The target is a bacterial GYD domain-containing protein.

Target sequence: MQFVTLAKAAPGRAKDLFGGGLAHLNSLAQQHGIHIQVAMITYGGYDLVSVWSAPDQATANRFLRAVAETGLLVTDTMLAVPAESF

Its binding site spans a helical stretch around Phe18, Gly19 and Ala23, a strand running through Ile36 and Ile41, and nearby loops. The binder is an antibody Fv, numbered sequentially along its heavy and light chains.

Starting design: VH: QVQLVQSGAEVKKPGASVKVSCKASGYTFGNNPITWVRQAPGQGLEWMGWIFSMKDLDNYAQRLQGRVTMTTDTSTSTAYMELRSLRSDDTAVYYCARNIAFTIVTNTGALDPWGQGTLVTVSS VL: DIQMTQSPSSLSASVGDRVTITCRASQSIGNFLNWYQQKPGKAPKLLISAASSLQSGVPSRFSGSGSGTDFTLTISSLQPDDFATYYCQQRGYEGYTFGQGTKLEIK

Co-folded model of the target and the binder:
């Protein structure tokens, strides 16, 4: 299953996110069996954009819960399919 | 080829300030943090902090809080580190370095390349 | 702060020897550990990132391993050019921490 996440640093957490938080989030992804296909630091209204996959919805939910528990990010995560699949 | 070229050696008295420059070339300046590290004679490496102009953020080592300021000038692709209220134990070679893989996947804090170093000597 | 302890502080070895340098973190750092080589009068040079990823242009005799708290840099067959001081480095919320260094002397 593929997902797109748009994220911002949580209020007051930008220094934490860019100081070590990105590494911690990557470690959480590895621990949960998440494959990160794309990860970008962005200018504008968001700080991070990622495309990632999980083997099933339960795994994705556990990962998203672990990410939320860090308090580092405010996220908007969307289930996604490749456009060429249509 | 990515390069960081630092300003020349400086001799300072206790209580003075020093500002070391680090001119970057070969990549889009500001897309990666610049990290400052110092090394006292015969000693190991000590992290001082980083500056990330893309996000308008800095982060300083706790023991240097209040004495250090890191800035950038994007128009000249130059990073600066200013250390104030100098003491004799601030005598060191000061390095700038680029954080090479600043993405969620590859952000290990690895530093490449490094500047050539700037000797700052603090003596009465 | 995360403390990084290197062992040994110094060693002497001969050309052709297998050399192992260790680095221990005071708490788990996953694989966020980098290794540097520094020669006298020169800036450090990145050898290995993410515990085991060899940097482009670094000889294949260098390798890194480990995760969590215990990490190892290995030189499989020591060459004259490998005379240097080696540093491990971690990154975390509070910033970066370097090990105290390991001075490698060629006999």
């Amino acid at each position: 299953m593929q997902f797109v996440t748009l994220a911002k640093a949580a209020p007051g957490r930008a220094k934490d996110l860019f100081g070590g938080g990105l590494a911690h989030l990557n470690s959480l992804a590895q621990q949960h069996g998440i494959h990160i296909q794309v990860a970008m630091i962005t200018y504008g209204g968001y700080d991070l954009v990622s495309v990632w996959s999980a083997p099933d919805q339960a795994t994705a939910n556990r990962f998203l819960r672990a990410v939320a528990e860090t308090g580092l990010l405010v996220t908007d995560t969307m289930l996604a399919v490749p456009a060429e699949s249509f | 080829q990515v390069q960081l070229v630092q300003s020349g050696a400086e001799v300072k008295k206790p209580g003075a300030s020093v500002k070391v420059s680090c001119k970057a070339s070969g990549y889009t300046f500001g897309n990666n943090p610049i990290t400052w590290v110092r090394q006292a004679p015969g000693q190991g490496l000590e992290w001082m902090g980083w500056i990330f102009s893309m996000k308008d953020l800095d982060n300083y080592a706790q023991r240097l809080q209040g004495r250090v300021t890191m800035t950038t000038d994007t128009s000249t692709s130059t990073a600066y580190m200013e250390l104030r209220s100098l003491r004799s134990d601030d005598t060191a070679v000061y390095y700038c370095a680029r954080n090479i893989a600043f993405t969620i996947v590859t952000n290990t804090g690895a530093l490449d390349p490094w500047g050539q170093g700037t000797l700052v000597t603090v003596s009465s | 702060d995360i403390q990084m302890t290197q062992s040994p502080s110094s060693l002497s070895a001969s050309v052709g020897d297998r050399v192992t340098i260790t680095c221990r973190a005071s708490q788990s750092i996953g694989n966020f550990l980098n290794w540097y080589q520094q020669k006298p009068g020169k800036a450090p040079k990145l050898l290995i990132s993410a515990a085991s990823s060899l940097q482009s242009g670094v000889p294949s005799r260098f390798s890194g391993s480990g995760s969590g708290t215990d990490f190892t840099l290995t030189i499989s067959s020591l060459q004259p050019d490998d005379f240097a001081t080696y540093y491990c480095q971690q990154r975390g919320y509070e910033g970066y921490t370097f090990g105290q260094g390991t001075k490698l002397e060629i006999k």

All structures and outcomes here are computed, not measured. Each design is compared with the parent, the best design so far, and its replacements carry forward only if it improves on that parent.

## Design 1: heavy 104

Does heavy I104V outperform the parent at binding?

Prediction: No, they perform alike. In CDR-H3, Ile104 rests against target Leu22, Asn26, Ile36 and Ala39. Valine, one carbon shorter, only grazes the last three, so close packing here seems dispensable.

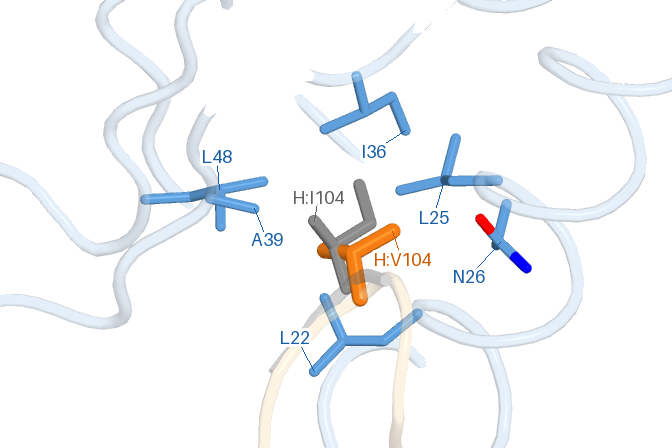
Heavy I104V near target Leu22, Asn26, Ile36 and Ala39, with the old side chain gray, the new one orange and target residues blue. Throughout, dashed lines are the polar contacts of just the one model drawn; only those that persist from model to model count as bonds in the text.

## Design 2: light 32

Relative to the parent, would light F32V raise or lower binding?

Prediction: Raise it, most likely. Phe32 in CDR-L1 lies against target Ala23, which valine just brushes, while light Arg91 gains packing against target Gly19. Removing the ring may let the helix settle closer. This design becomes the parent.

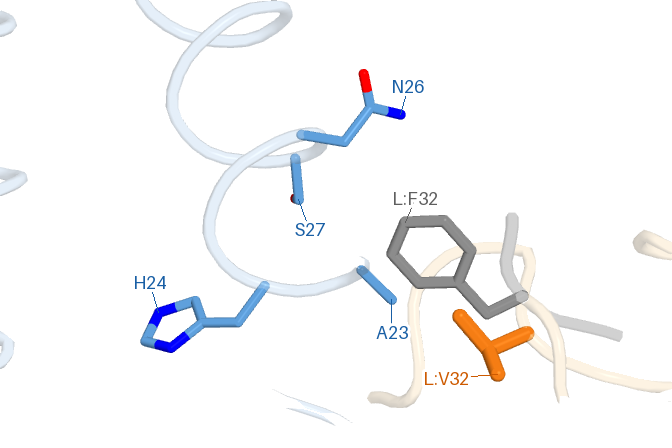
Light F32V beside target Ala23, His24, Asn26 and Ser27.

## Design 3: heavy 50

Does heavy W50F weaken or strengthen association with the target?

Prediction: It weakens it. Both rings cover target Phe18 and Gly19 from CDR-H2. Neighbors gain some contacts, but heavy Phe102 loses target Phe18. Tryptophan's broader face probably covers this patch better.

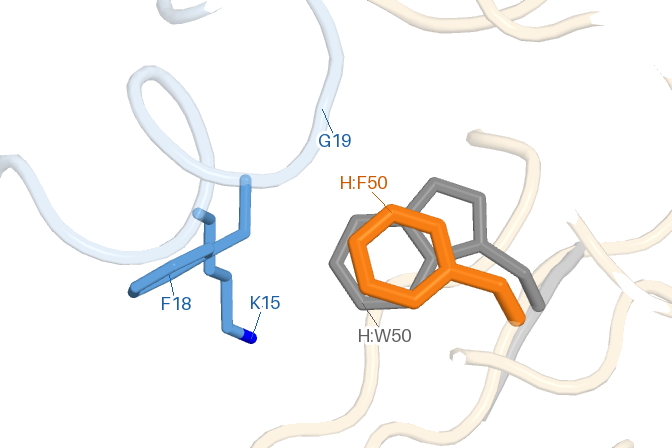
Heavy W50F beside target Lys15, Phe18 and Gly19.

## Design 4: heavy 31 and light 93

After heavy N31L and light Y93I, does the binder attach better?

Prediction: No, it attaches less well. Heavy Leu31 trades asparagine's hydrogen bond to target Tyr43 for packing. In CDR-L3, Tyr93 lies across target Asp16, Gly20, Gly21 and Leu72 and hydrogen-bonds to His24, whereas isoleucine merely skims Asp16 and Gly19. Either replacement could be responsible.

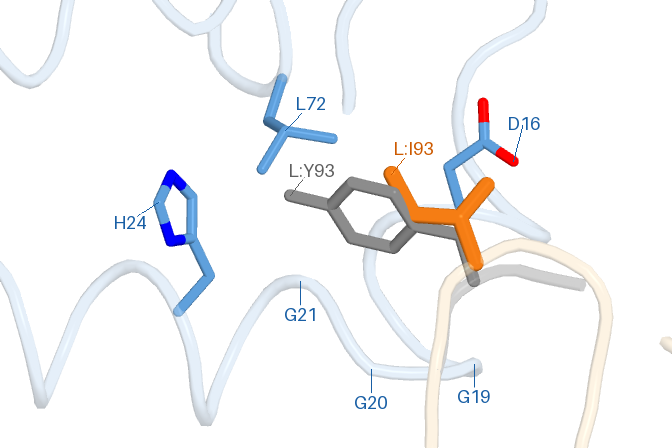
Light Y93I near target Asp16, Gly20, Gly21, His24 and Leu72.

## Design 5: light 91

Does light R91T bind better than the parent?

Prediction: No, they perform alike. Arg91 in CDR-L3 hydrogen-bonds to the backbone of target Phe18 and Gly19; threonine makes only faint contact with Gly19 and Gly20. The binder shifts, and new hydrogen bonds, from light Asn31 to target Ser27 and Gln30 and from light Tyr96 to target Gly19, may compensate.

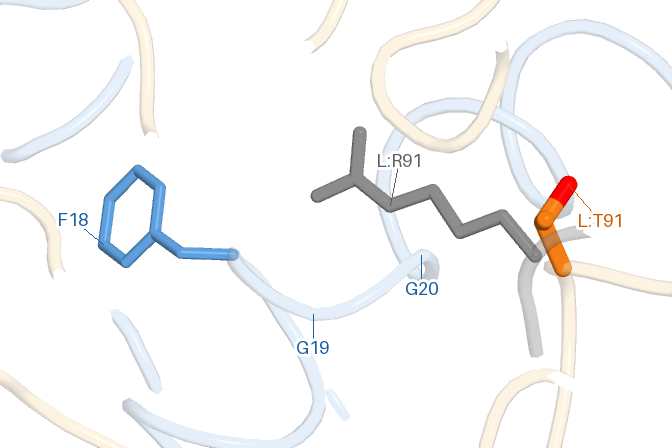
Light R91T beside target Phe18, Gly19 and Gly20.

## Design 6: heavy 57

Would heavy L57F be expected to raise or lower binding?

Prediction: Lower it sharply, most likely. Leu57 in CDR-H2 nestles against target Ala14 and Phe18. With phenylalanine, the complex cannot be placed reliably, so its contacts are unknown. The rigid ring may be too bulky.

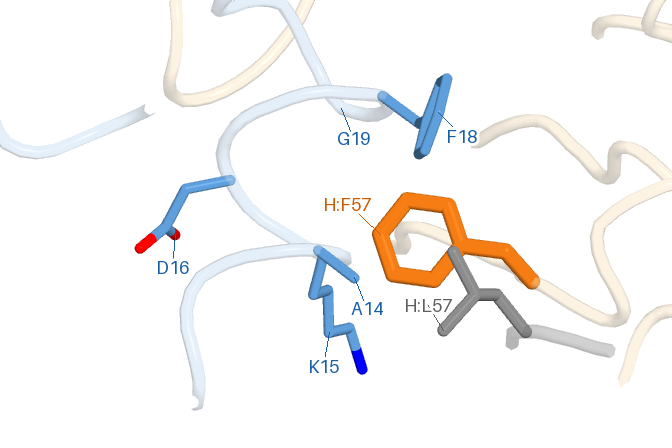
Heavy L57F near target Ala14, Lys15 and Phe18.

## Design 7: heavy 105 and light 91

Do heavy V105Q and light R91Y together weaken or strengthen the association?

Prediction: They strengthen it. Heavy Val105 grazes target Asn26, while glutamine finds no lasting partner. Light Tyr91 gives up arginine's backbone bonds and leans on target Ala23. Light Val32 now reaches target His24, and light Tyr96 bonds to the Gly19 backbone. Neither replacement can be credited alone, and both enter the parent.

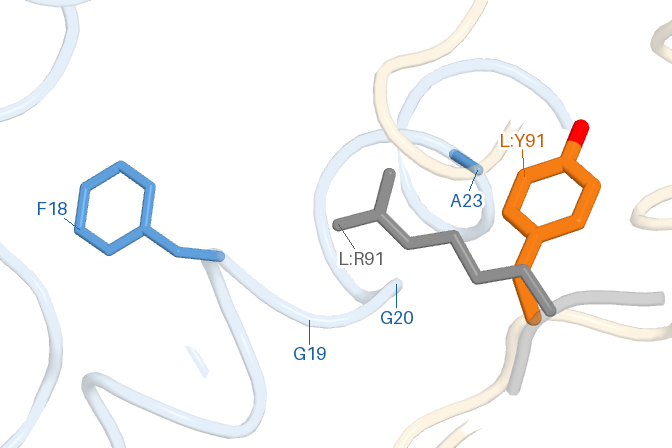
Light R91Y near target Phe18, Gly19, Gly20 and Ala23.

## Design 8: heavy 54

Does the binder attach better after heavy M54F?

Prediction: No, about as before. Both hydrophobic side chains cover target Ile41, Thr42 and Tyr43 from CDR-H2. Heavy Phe52 and Lys55 pick up contact with Ile41, without evident benefit.

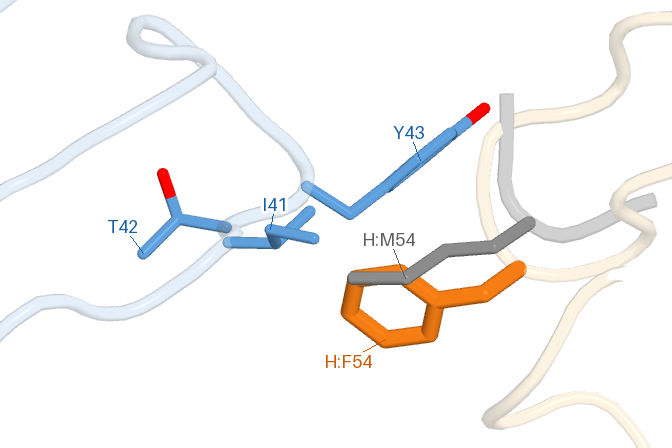
Heavy M54F beside target Ile41, Thr42 and Tyr43.

## Design 9: light 91

Does light Y91L outperform the parent?

Prediction: Yes, by a wide margin. Where tyrosine leans on target Ala23, leucine sits against Gly20, and its backbone hydrogen-bonds to target His24. Glycine leaves the helix backbone exposed, and a medium-sized hydrophobic side chain may fit there better than a ring, a long charged chain or short threonine. This design becomes the parent.

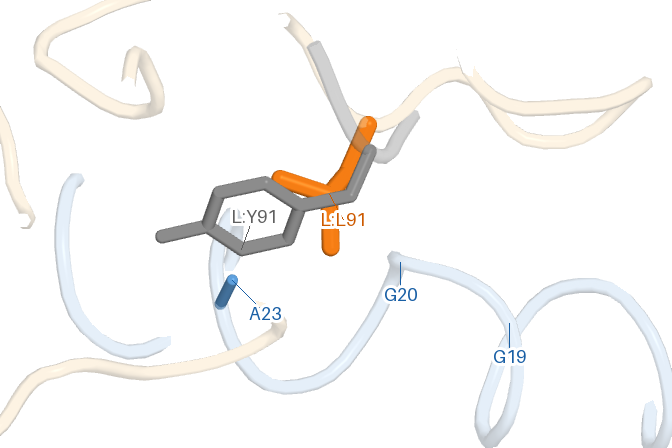
Light Y91L beside target Gly19, Gly20 and Ala23.

## Design 10: heavy 109

Relative to the parent, would heavy G109Y raise or lower binding?

Prediction: Neither, most likely. Gly109 in CDR-H3 makes no consistent contact. Tyrosine reaches target Leu22, Ala23 and Asn26, and heavy Asn107 gains a hydrogen bond to target Gln30. The contacts do not explain why this brings no gain.

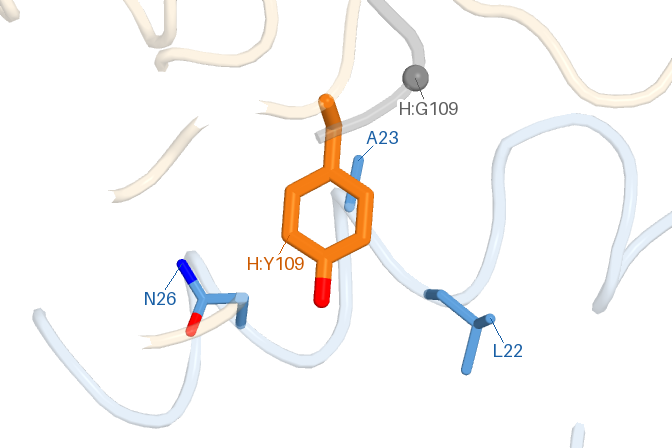
Heavy G109Y beside target Leu22, Ala23 and Asn26.

## Design 11: heavy 54

With light Leu91 in place, does heavy M54F weaken or strengthen the association?

Prediction: It does neither. The ring again covers the same target residues as methionine, Ile41 through Tyr43, suggesting that either hydrophobic shape serves.

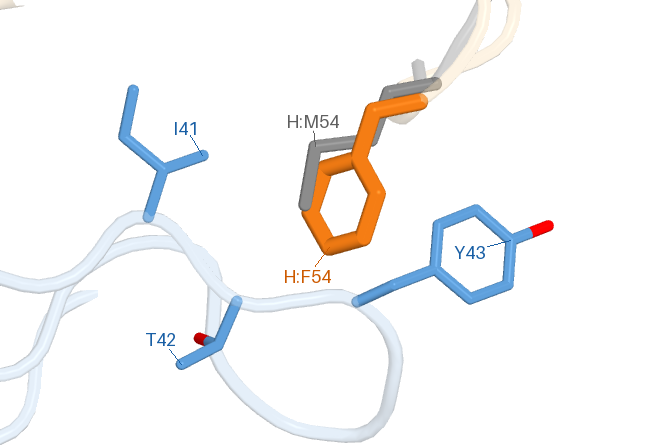
Heavy M54F next to target Ile41, Thr42 and Tyr43.

## Design 12: light 94

After light E94T, does the binder attach better?

Prediction: No, about as before. Neither glutamate nor threonine keeps contact with the target from this CDR-L3 position, so the negative charge appears to matter little.

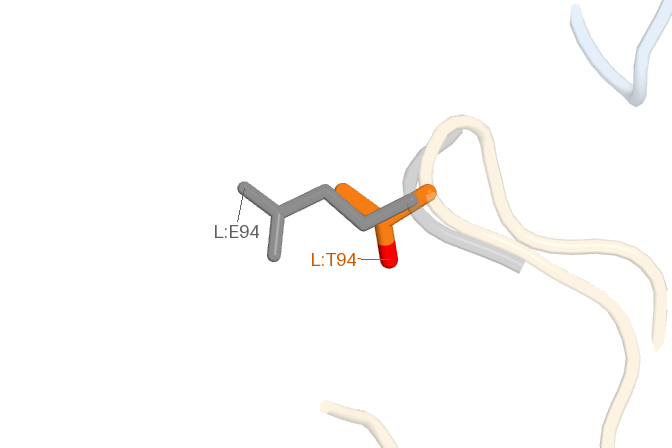
Light E94T, with no target residue close enough to draw.

## Design 13: heavy 104 and light 93

Does pairing heavy I104V with light Y93I outperform the parent?

Prediction: No, it underperforms. Heavy Ile104 now lies along target Ile36, Gln37 and Val38; valine touches Ile36 and Ala39 and bonds through its backbone to Asn26. Light Ile93 keeps target Asp16 but loses tyrosine's contacts with Gly20, Gly21, His24 and Leu72. That loss is the likelier cause, though the pair cannot prove it.

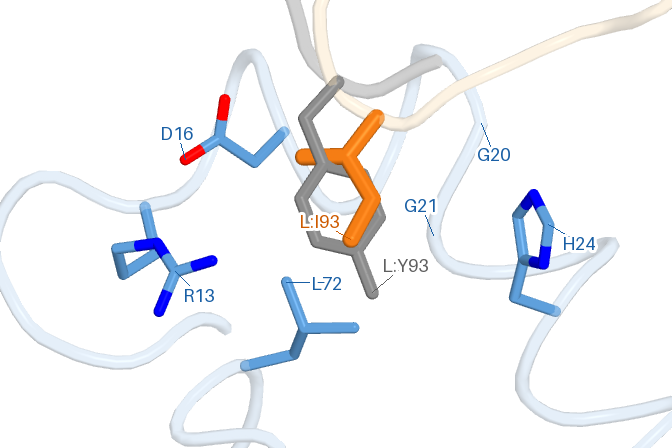
Light Y93I near target Asp16, Gly20, Gly21, His24 and Leu72.

## Design 14: heavy 54 and light 93

Would heavy M54F with light Y93I raise or lower binding?

Prediction: Lower it, most likely. Heavy Phe54 preserves methionine's contacts, while light Ile93 retains only target Asp16 and Leu72. Since M54F alone is neutral, suspicion falls on Y93I.

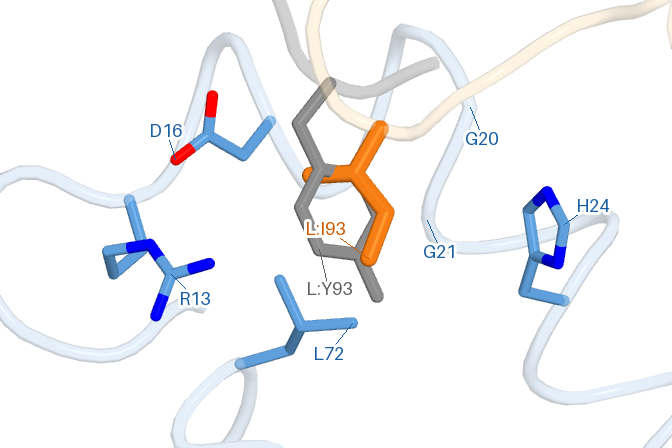
Light Y93I beside target Asp16, His24 and Leu72.

## Design 15: light 93

Does light Y93I alone weaken or strengthen the association?

Prediction: It weakens it. Isoleucine loses target Gly20, Gly21 and His24, and light Tyr96 loses its bond to target Gly19. A new backbone bond between light Gly92 and target Gly20 does not make up the difference. Tyrosine's flat ring probably covers the glycines in a way that branched isoleucine cannot.

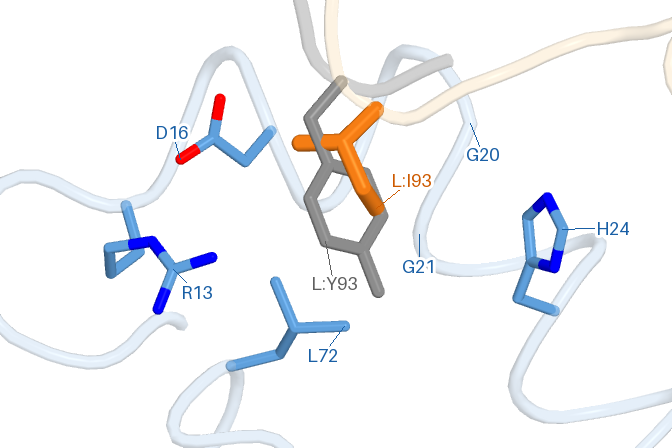
Light Y93I near target Asp16, Gly20, Gly21 and His24.

## Design 16: heavy 104

Does the current parent attach better after heavy I104V alone?

Prediction: No, about as before. Valine keeps target Ile36 and Gln37 and loses Val38. The strand seems to accept either branched hydrophobic residue, which further implicates Y93I in design 13.

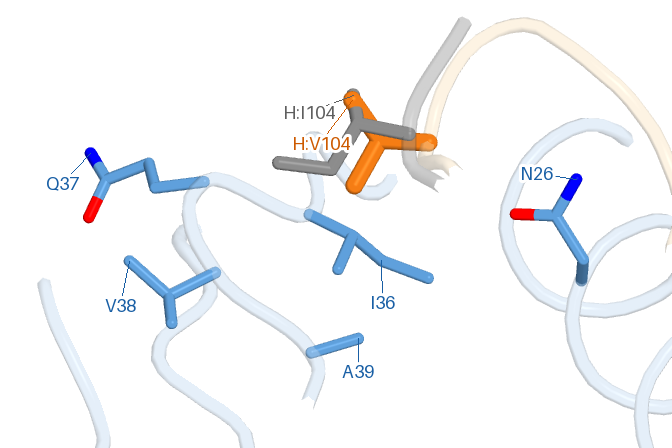
Heavy I104V beside target Ile36, Gln37 and Val38.

## The resulting binder

Design 9 is the best overall, carrying light F32V, light R91L and heavy V105Q. It has a confidently modelled interface and is predicted to bind far better than the starting design.

Final design: VH: QVQLVQSGAEVKKPGASVKVSCKASGYTFGNNPITWVRQAPGQGLEWMGWIFSMKDLDNYAQRLQGRVTMTTDTSTSTAYMELRSLRSDDTAVYYCARNIAFTIQTNTGALDPWGQGTLVTVSS VL: DIQMTQSPSSLSASVGDRVTITCRASQSIGNVLNWYQQKPGKAPKLLISAASSLQSGVPSRFSGSGSGTDFTLTISSLQPDDFATYYCQQLGYEGYTFGQGTKLEIK

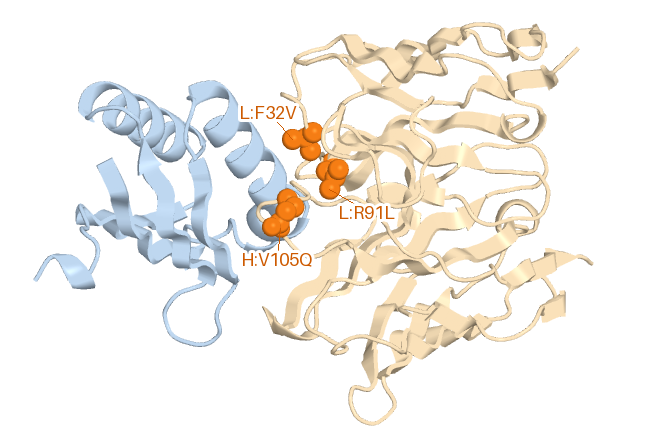
The whole final complex, with the target pale blue, the binder pale orange and side chains that differ from the start as orange spheres.

## What this target wants

The predictions favor close, largely hydrophobic coverage of the glycine-rich helical stretch. That means leucine at light 91 against target Gly20, tyrosine at light 93 across Gly20 and Gly21, and compact valine at light 32 beside Ala23. Around target Phe18, they favor broad tryptophan at heavy 50 and leucine at heavy 57.

Heavy Phe52 and Phe102 add packing. Polar links run from heavy Lys55 to target Asp47, heavy Asp58 to Lys15, light Asn31 to Ser27 and Gln30, and light Tyr96 to Gly19, though none of these positions is tested by replacement.

Heavy 54 accepts methionine or phenylalanine, and heavy 104 isoleucine or valine. Heavy G109Y and light E94T bring no predicted gain. The replacements to avoid are isoleucine at light 93, the smaller phenylalanine ring at heavy 50 and, above all, phenylalanine at heavy 57.